The site on this target, a WxL domain-containing protein from Latilactobacillus, poses a problem of mixed chemistry. It is built mostly from loops, where exposed backbone and small polar side chains lie among acidic, basic and hydrophobic groups. A binder has to cover the greasy parts while giving any polar group it buries a partner to replace water.

Target sequence: MNKFIKIFTVSSATLLSVVSLAQATPTHADTPDSLKSSSTGTLNIEDGSVKLSQISNLNFGDVQYANTSIHKTLSENSAANPDAKVVVNDTTAAQKNWKITAHTESGTATLTINGQEILPKTDVDVFTKATDAPYNEQIININPDTTSIDLTDAQARNGVLNNAGQIVVNVNWTLSPVTTKAANFNL

Starting binder, a 69-residue minibinder: GIEDLTIPEIELLEAILDRQLDVNVDQFGAFSALGDDEERARRIAELAPERRAVRALAVRLGERKFKLQ

Folding the sequences together gives this model.
């Protein structure tokens, strides 16, 4: 199953050139001014964009059905999940705050990512921009010890009986701008 | 208490809780579509702990059943 990647993009070409060059060549007509002249240099600079460049798929591996609930951390299968991470690239001049939210499409299993339980059908905040994030790239590691998948006994049984033992959780991710008002300081 | 339940009783309770978890998915879907931001947030905030409690009980029942086998 393919992960959905959302690109938060303000079109980098949204700045229509204001083609006002009326002030490009002022000249003055008296004699001292005729010995001096002026010219202009013009440069147009285009802004960048914000992108959710990568979200790692997570492989929790195999487990033997044992007629009970299942809890698996990502660390229990770490060799199959090298460098699990989320990558955001922000080449804009403004470097505004962003957040990443997620939800699952079903309740067939419960996914927790970096300690945040992912809810079915409703977005929860999972990642935010670091206060000291460098220009362009922020990499957020997925912590294998606080990332897990959980099934109740009934969910595990249903997976074996009805899905050939395969549990796939589809996660929808959204990168969104955050309006930074002082009122949100202690929330 | 849960230690007094027989395996058939545990399995009945697991089926009830599983049905409740399915209802919770539908409730999240309905509440997340509400237009009023404050009502939406309030409904979701009440529902999430309820779902977590239902899951926790279902997990405990499954663990108890495993020990009885």
């Amino acid at each position: 199953m393919n992960k959905f990647i959302k690109i938060f993009t303000v079109s980098s070409a949204t700045l229509l050139s204001v083609v006002s060059l009326a002030q490009a060549t002022p000249t003055h007509a008296d004699t001292p001014d005729s010995l001096k002249s002026s010219s202009t240099g013009t440069l147009n600079i285009e802004d960048g964009s914000v992108k959710l460049s990568q979200i790692s798929n997570l492989n929790f591996g195999d487990v033997q059905y044992a007629n009970t609930s299942i809890h698996k951390t990502l660390s229990e299968n770490s060799a199959a999940n090298p460098d699990a991470k989320v990558v955001v690239n922000d080449t804009t001049a403004a470097q505004k705050n962003w957040k990443i939210t997620a939800h699952t499409e079903s309740g067939t299993a419960t996914l927790t990512i970096n300690g945040q339980e992912i809810l079915p059908k409703t977005d929860v905040d999972v990642f935010t921009k670091a206060t000291d994030a460098p220009y362009n790239e922020q990499i957020i590691n997925i912590n294998p010890d606080t990332t897990s998948i959980d099934l109740t006994d009934a969910q595990a049984r249903n997976g074996v009986l009805n899905n050939a033992g395969q549990i796939v959780v589809n996660v929808n991710w959204t990168l969104s701008p955050v309006t930074t008002k002082a009122a949100n300081f202690n929330l | 208490g849960i230690e007094d339940l027989t395996i058939p009783e545990i399995e009945l309770l697991e089926a009830i809780l599983d049905r409740q978890l399915d209802v919770n998915v539908d409730q999240f879907g309905a509440f997340s579509a509400l237009g009023d931001d404050e009502e939406r947030a309030r409904r979701i905030a009440e529902l999430a702990p309820e779902r977590r409690a239902v899951r926790a009980l279902a997990v405990r029942l499954g663990e108890r059943k495993f020990k009885l086998q």

All structures and binding effects described here are computational predictions, not measurements.

The binder meets the target mainly through two helices. The first carries Glu14, Val25, Phe28 and Ser32, and the second runs through Ile44, Arg51, Arg55 and Phe66. Each mutant is compared with the parent sequence, meaning the best design up to that point.

## Arg55 to tyrosine

With tyrosine in place of the binder's Arg55, the model predicts a large loss in affinity relative to the parent sequence. The arginine lies against the target's Thr110, hydrogen bonds to it and forms a salt bridge with nearby Glu117. The mutant cannot be placed reliably on the target. A rigid, neutral ring probably makes a poor substitute for a flexible cation beside this acid.

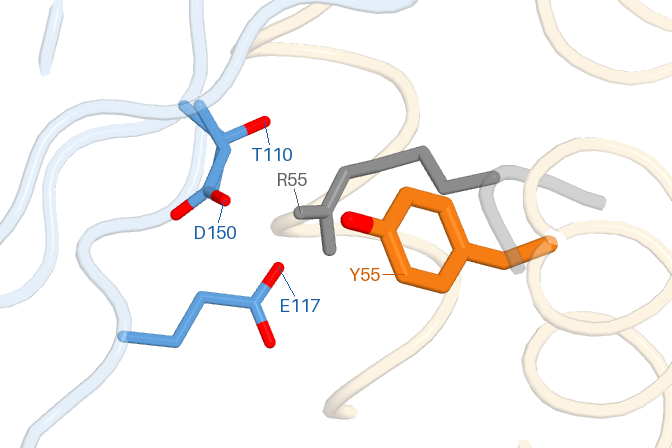
Tyrosine (orange) in place of Arg55 (gray), overlaid on the parent's pose, with the target's Thr110, Glu117 and Asp150 (blue). The close-ups each come from a single predicted structure, whose polar contacts are dashed; the discussion ignores those that don't recur across predictions.

## Leu12 to phenylalanine

Phenylalanine goes in place of Leu12 in the first helix, and binding holds about steady, per the model. Neither side chain makes lasting contact with the target, so the extra hydrophobic surface apparently has nothing to cover. The parent sequence keeps leucine.

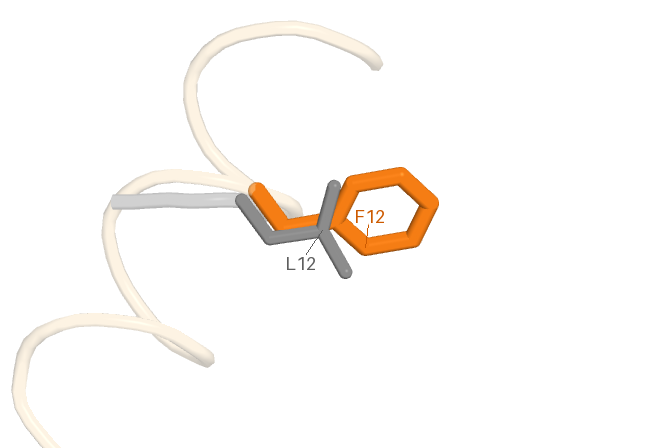
Phenylalanine in place of Leu12, with no target residue near enough to draw.

## Glu14 to leucine

Leucine in place of Glu14 seems to hurt predicted binding. The glutamate rests against the target's Asp153, an apparently awkward pairing of like charges, and leucine keeps the packing without the charge. However, the binder's Glu11 now approaches that same aspartate and pairs with the target's Arg157, while the binder's Glu63 loses its backbone hydrogen bond to the target's Thr68. Removing one repulsion may simply shift the helices into a poorer fit, so glutamate stays.

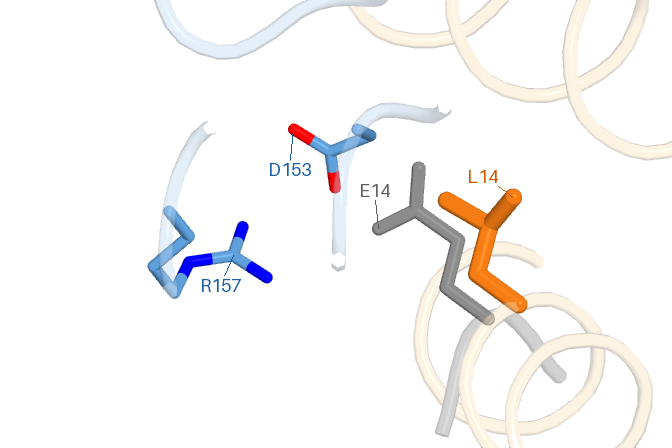
Leucine in place of Glu14, beside the target's Asp153 and Arg157.

## Val25 to glutamate

After glutamate is put in place of Val25, the binder is expected to lose affinity. Valine sits against the target's Pro120 and Lys121. Glutamate keeps those contacts, forms a salt bridge with the lysine, and reaches the target's Ser106 and the backbone of Gly107. The binder's Arg51 also pairs with the target's Glu117. These gains do not explain the decline; perhaps they fail to repay the cost of stripping water from a carboxylate in a close space.

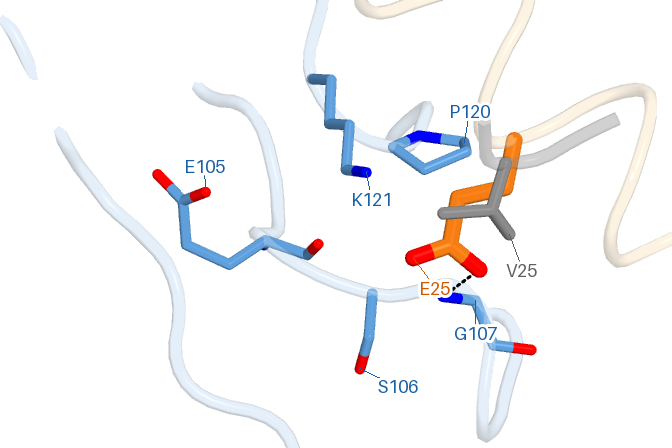
Glutamate in place of Val25, among the target's Glu105, Ser106, Gly107, Pro120 and Lys121.

## Phe28 to tyrosine

With tyrosine in place of Phe28, modelled binding stays roughly level. Both rings cover the target's Leu119, Pro120 and Thr122. Around them, the salt bridge to the target's Glu117 passes from the binder's Arg52 to Arg51, which leaves Pro120. The binder's Ile44 gains contact with Leu119, and its Ser32 loses a hydrogen bond to the backbone of the target's Lys121. The changes appear to cancel, and phenylalanine is retained.

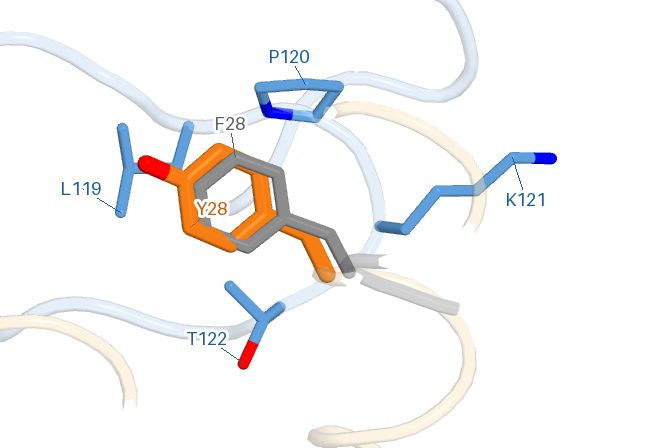
Tyrosine in place of Phe28, with the target's Leu119, Pro120, Lys121 and Thr122.

## Val25 to arginine

Arginine in place of Val25 looks very damaging to predicted binding. Valine's fit against the target's Pro120 and Lys121 gives way to no dependable arrangement of the complex. A positive charge beside the lysine may contribute, but since glutamate also fares poorly, excess length is the simpler shared explanation.

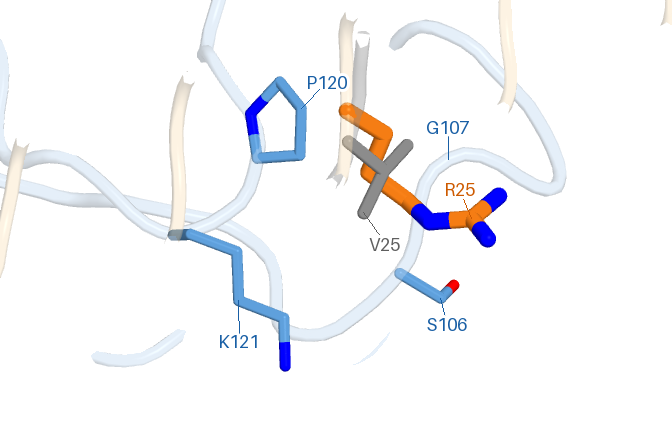
Arginine in place of Val25, overlaid on the parent's pose, near the target's Ser106, Gly107, Pro120 and Lys121.

## Glu14 to phenylalanine

Given phenylalanine in place of Glu14, the binder shows a steep loss in computed affinity. The parent's contact with the target's Asp153 has no counterpart to inspect, because the mutant's position is uncertain. Together with leucine, this suggests that the charged surface around the target's Asp153 and Arg157 disfavors hydrophobic side chains, particularly bulky ones.

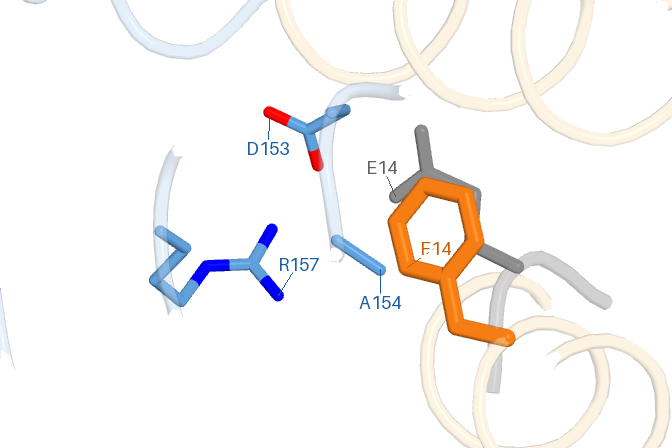
Phenylalanine in place of Glu14, with the target's Asp153, Ala154 and Arg157.

## Arg51 to valine

Valine goes in place of Arg51 in the second helix, and binding drops, per the model. In the parent sequence, this arginine forms no salt bridge with the target and instead lies against its Pro120. Valine loses that contact, presumably because it is too short. The hydrogen bond from the binder's Ser32 to the target's Lys121 backbone also disappears.

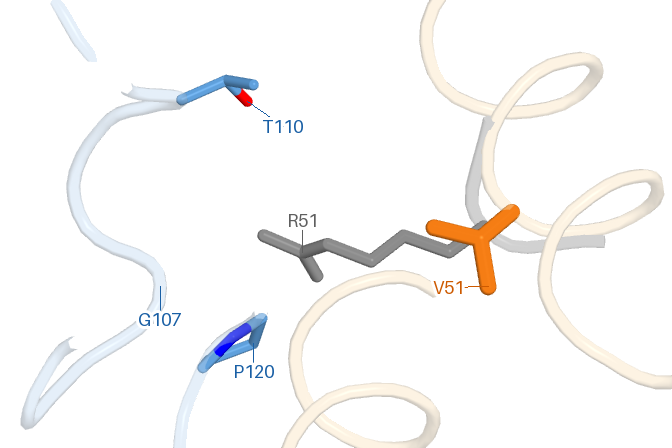
Valine in place of Arg51, with the target's Gly107, Thr110 and Pro120.

## Arg51 to proline

Proline in place of Arg51 appears to weaken binding in the prediction. As with valine, contact with the target's Pro120 is lost, along with the hydrogen bond made by the binder's Ser32. Proline can distort a helix, but the matching losses suggest that insufficient reach accounts for both results. Arginine remains in the parent sequence.

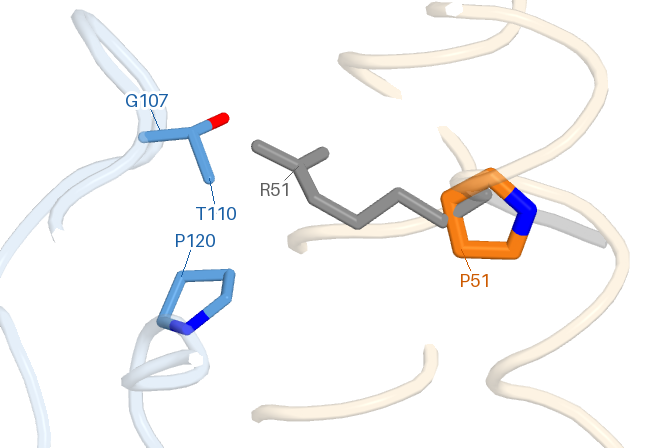
Proline in place of Arg51, with the target's Gly107, Thr110 and Pro120.

## Pro49 to alanine

After alanine is put in place of Pro49, the binder is predicted to gain affinity. Neither residue steadily touches the target, but the binder's neighboring Ala48 now settles against the target's Leu119. Alanine restores the backbone NH that proline lacks, so a more regular second helix is a plausible, indirect cause. This mutant becomes the parent sequence.

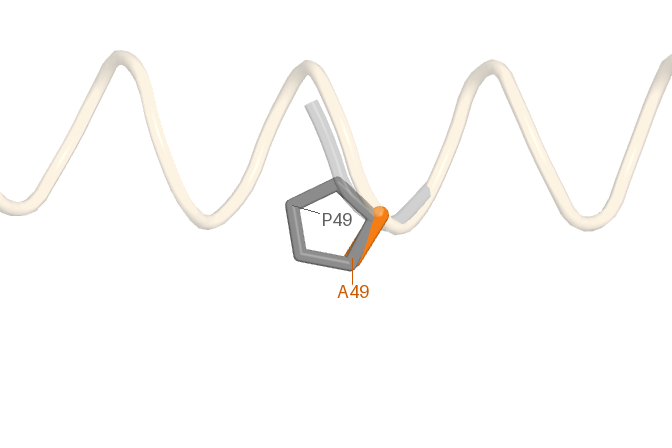
Alanine in place of Pro49, with no target residue close enough to appear.

## Val25 to isoleucine

With isoleucine in place of Val25, modelled binding falls sharply. Valine nestles against the target's Pro120 and Lys121, whereas the mutant finds no convincing placement. Isoleucine is just as uncharged and only one carbon larger. Since acidic, basic and hydrophobic replacements all fare worse, and all are bigger than valine, space is the likely constraint.

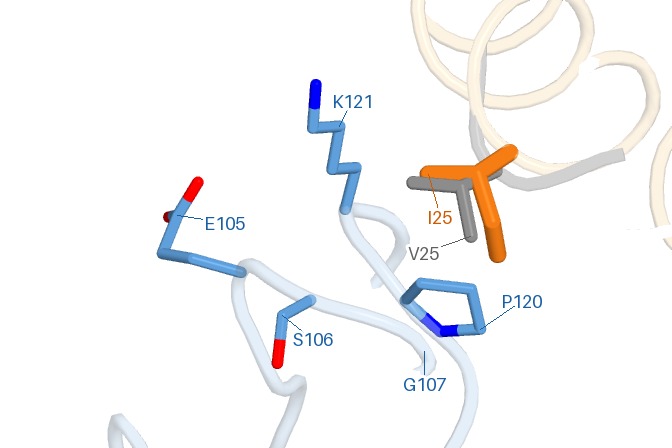
Isoleucine in place of Val25, overlaid on the parent's pose, among the target's Glu105, Ser106, Gly107, Pro120 and Lys121.

## Gly62 to glutamine

Glutamine in place of Gly62 seems to hurt predicted binding badly. Glycine brings the second helix close enough for its backbone to hydrogen bond with the target's Thr68. The model cannot settle on a complex for the mutant. Although glycine is usually unfavorable within a helix, its lack of a side chain probably permits this close approach.

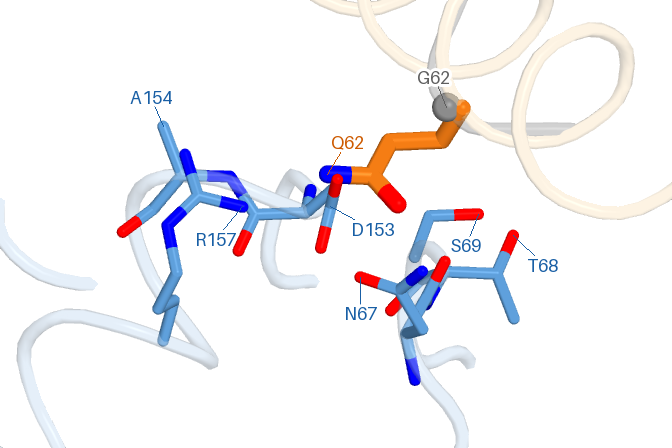
Glutamine in place of Gly62, overlaid on the parent's pose, with the target's Asn67, Thr68, Ser69, Asp153, Ala154 and Arg157.

## Ala58 to phenylalanine

Once phenylalanine stands in place of Ala58, computed affinity is far below that of the parent sequence. Alanine's methyl group touches the target's Thr152, and the mutant has no well-defined binding position. Ala58 lies one turn from Gly62 on the same helical face, so a ring here may likewise hold the helix away from the target.

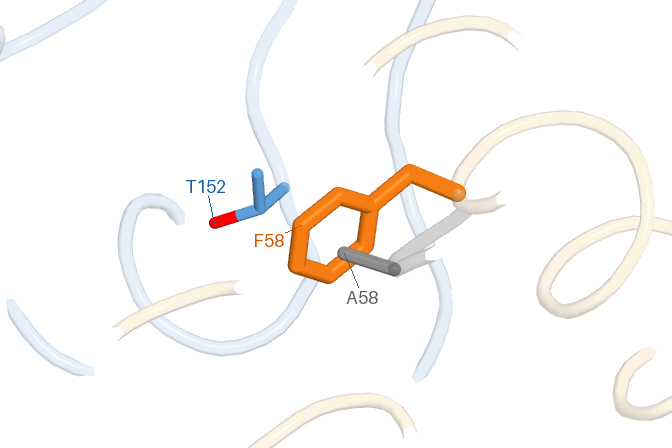
Phenylalanine in place of Ala58, beside the target's Thr152.

## Ile44 to methionine

Methionine goes in place of Ile44, and binding drops steeply, per the model. Both side chains contact the target's Thr122, but the binder's Ser32 loses its hydrogen bond to the target's Lys121 backbone. That loss alone cannot explain so large an effect, because the Phe28 mutant tolerates it. Branched isoleucine may brace this region better than flexible methionine, and it stays.

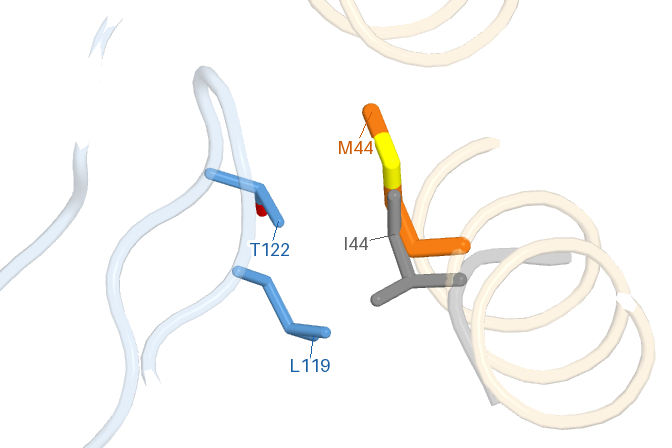
Methionine in place of Ile44, with the target's Leu119 and Thr122.

## Arg51 to tryptophan

Tryptophan in place of Arg51 seems to help predicted binding. Like arginine, it reaches the target's Pro120, and the improvement comes even though the binder's Ala48 slips off the target's Leu119. Flat aromatic rings stack well on proline. Read alongside valine and proline at this position, the result suggests that reach and packing surface matter more than charge. Trp51 joins Ala49 in the parent sequence.

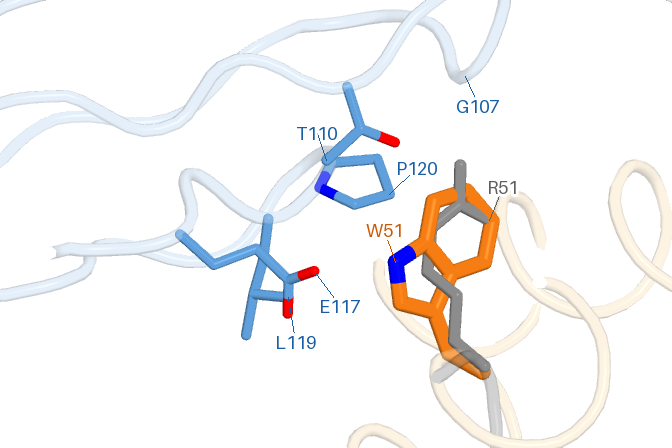
Tryptophan in place of Arg51, with the target's Gly107, Thr110, Glu117, Leu119 and Pro120.

## Phe66 to histidine

With histidine in place of the binder's Phe66, the model predicts a gain in affinity. Phenylalanine lies against the target's Ala66 and Thr68. Histidine keeps the Thr68 contact and hydrogen bonds to the Ala66 backbone, so a polar ring plausibly suits this loop better. Farther away, the binder's Ala48 regains the target's Leu119, and Trp51 spreads onto the target's Thr110 and Glu117, which may also contribute. The mutation is kept.

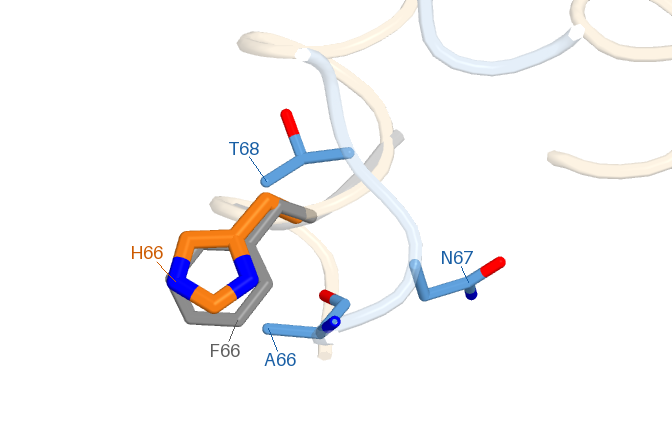
Histidine in place of the binder's Phe66, with the target's Ala66, Asn67 and Thr68.

## What the target favors

The best design overall combines Ala49, Trp51 and His66. It is predicted to bind far better than the starting binder, with a confidently modelled interface.

Final sequence: GIEDLTIPEIELLEAILDRQLDVNVDQFGAFSALGDDEERARRIAELAAEWRAVRALAVRLGERKHKLQ

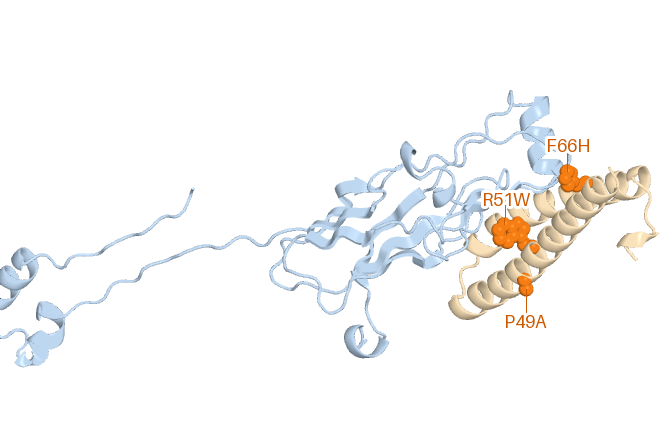
The final complex, with the target pale blue, the binder pale orange and the side chains that differ from the start as orange spheres.

Around the target's Leu119 to Thr122, the predictions favor closely fitted hydrophobic groups on the binder: compact valine at 25, an aromatic ring at 28, isoleucine at 44 and broad tryptophan at 51. Alanine is preferred to proline at 49, probably for the sake of the helix. The target's Glu117 pairs with the binder's Arg52 and Arg55, although only Arg55 is tested by mutation.

Toward the target's Thr152 and its loop from Ala66 to Ser69, the predictions favor alanine at binder position 58, glycine at 62 and a hydrogen-bonding ring at 66. The binder's untested Lys65 and Gln69 add polar contacts with the target's Asn67.

They disfavor larger side chains at binder positions 25, 58 and 62, short ones at 51, methionine at 44, tyrosine at 55, and hydrophobic replacements for Glu14, despite its acidic neighbor on the target.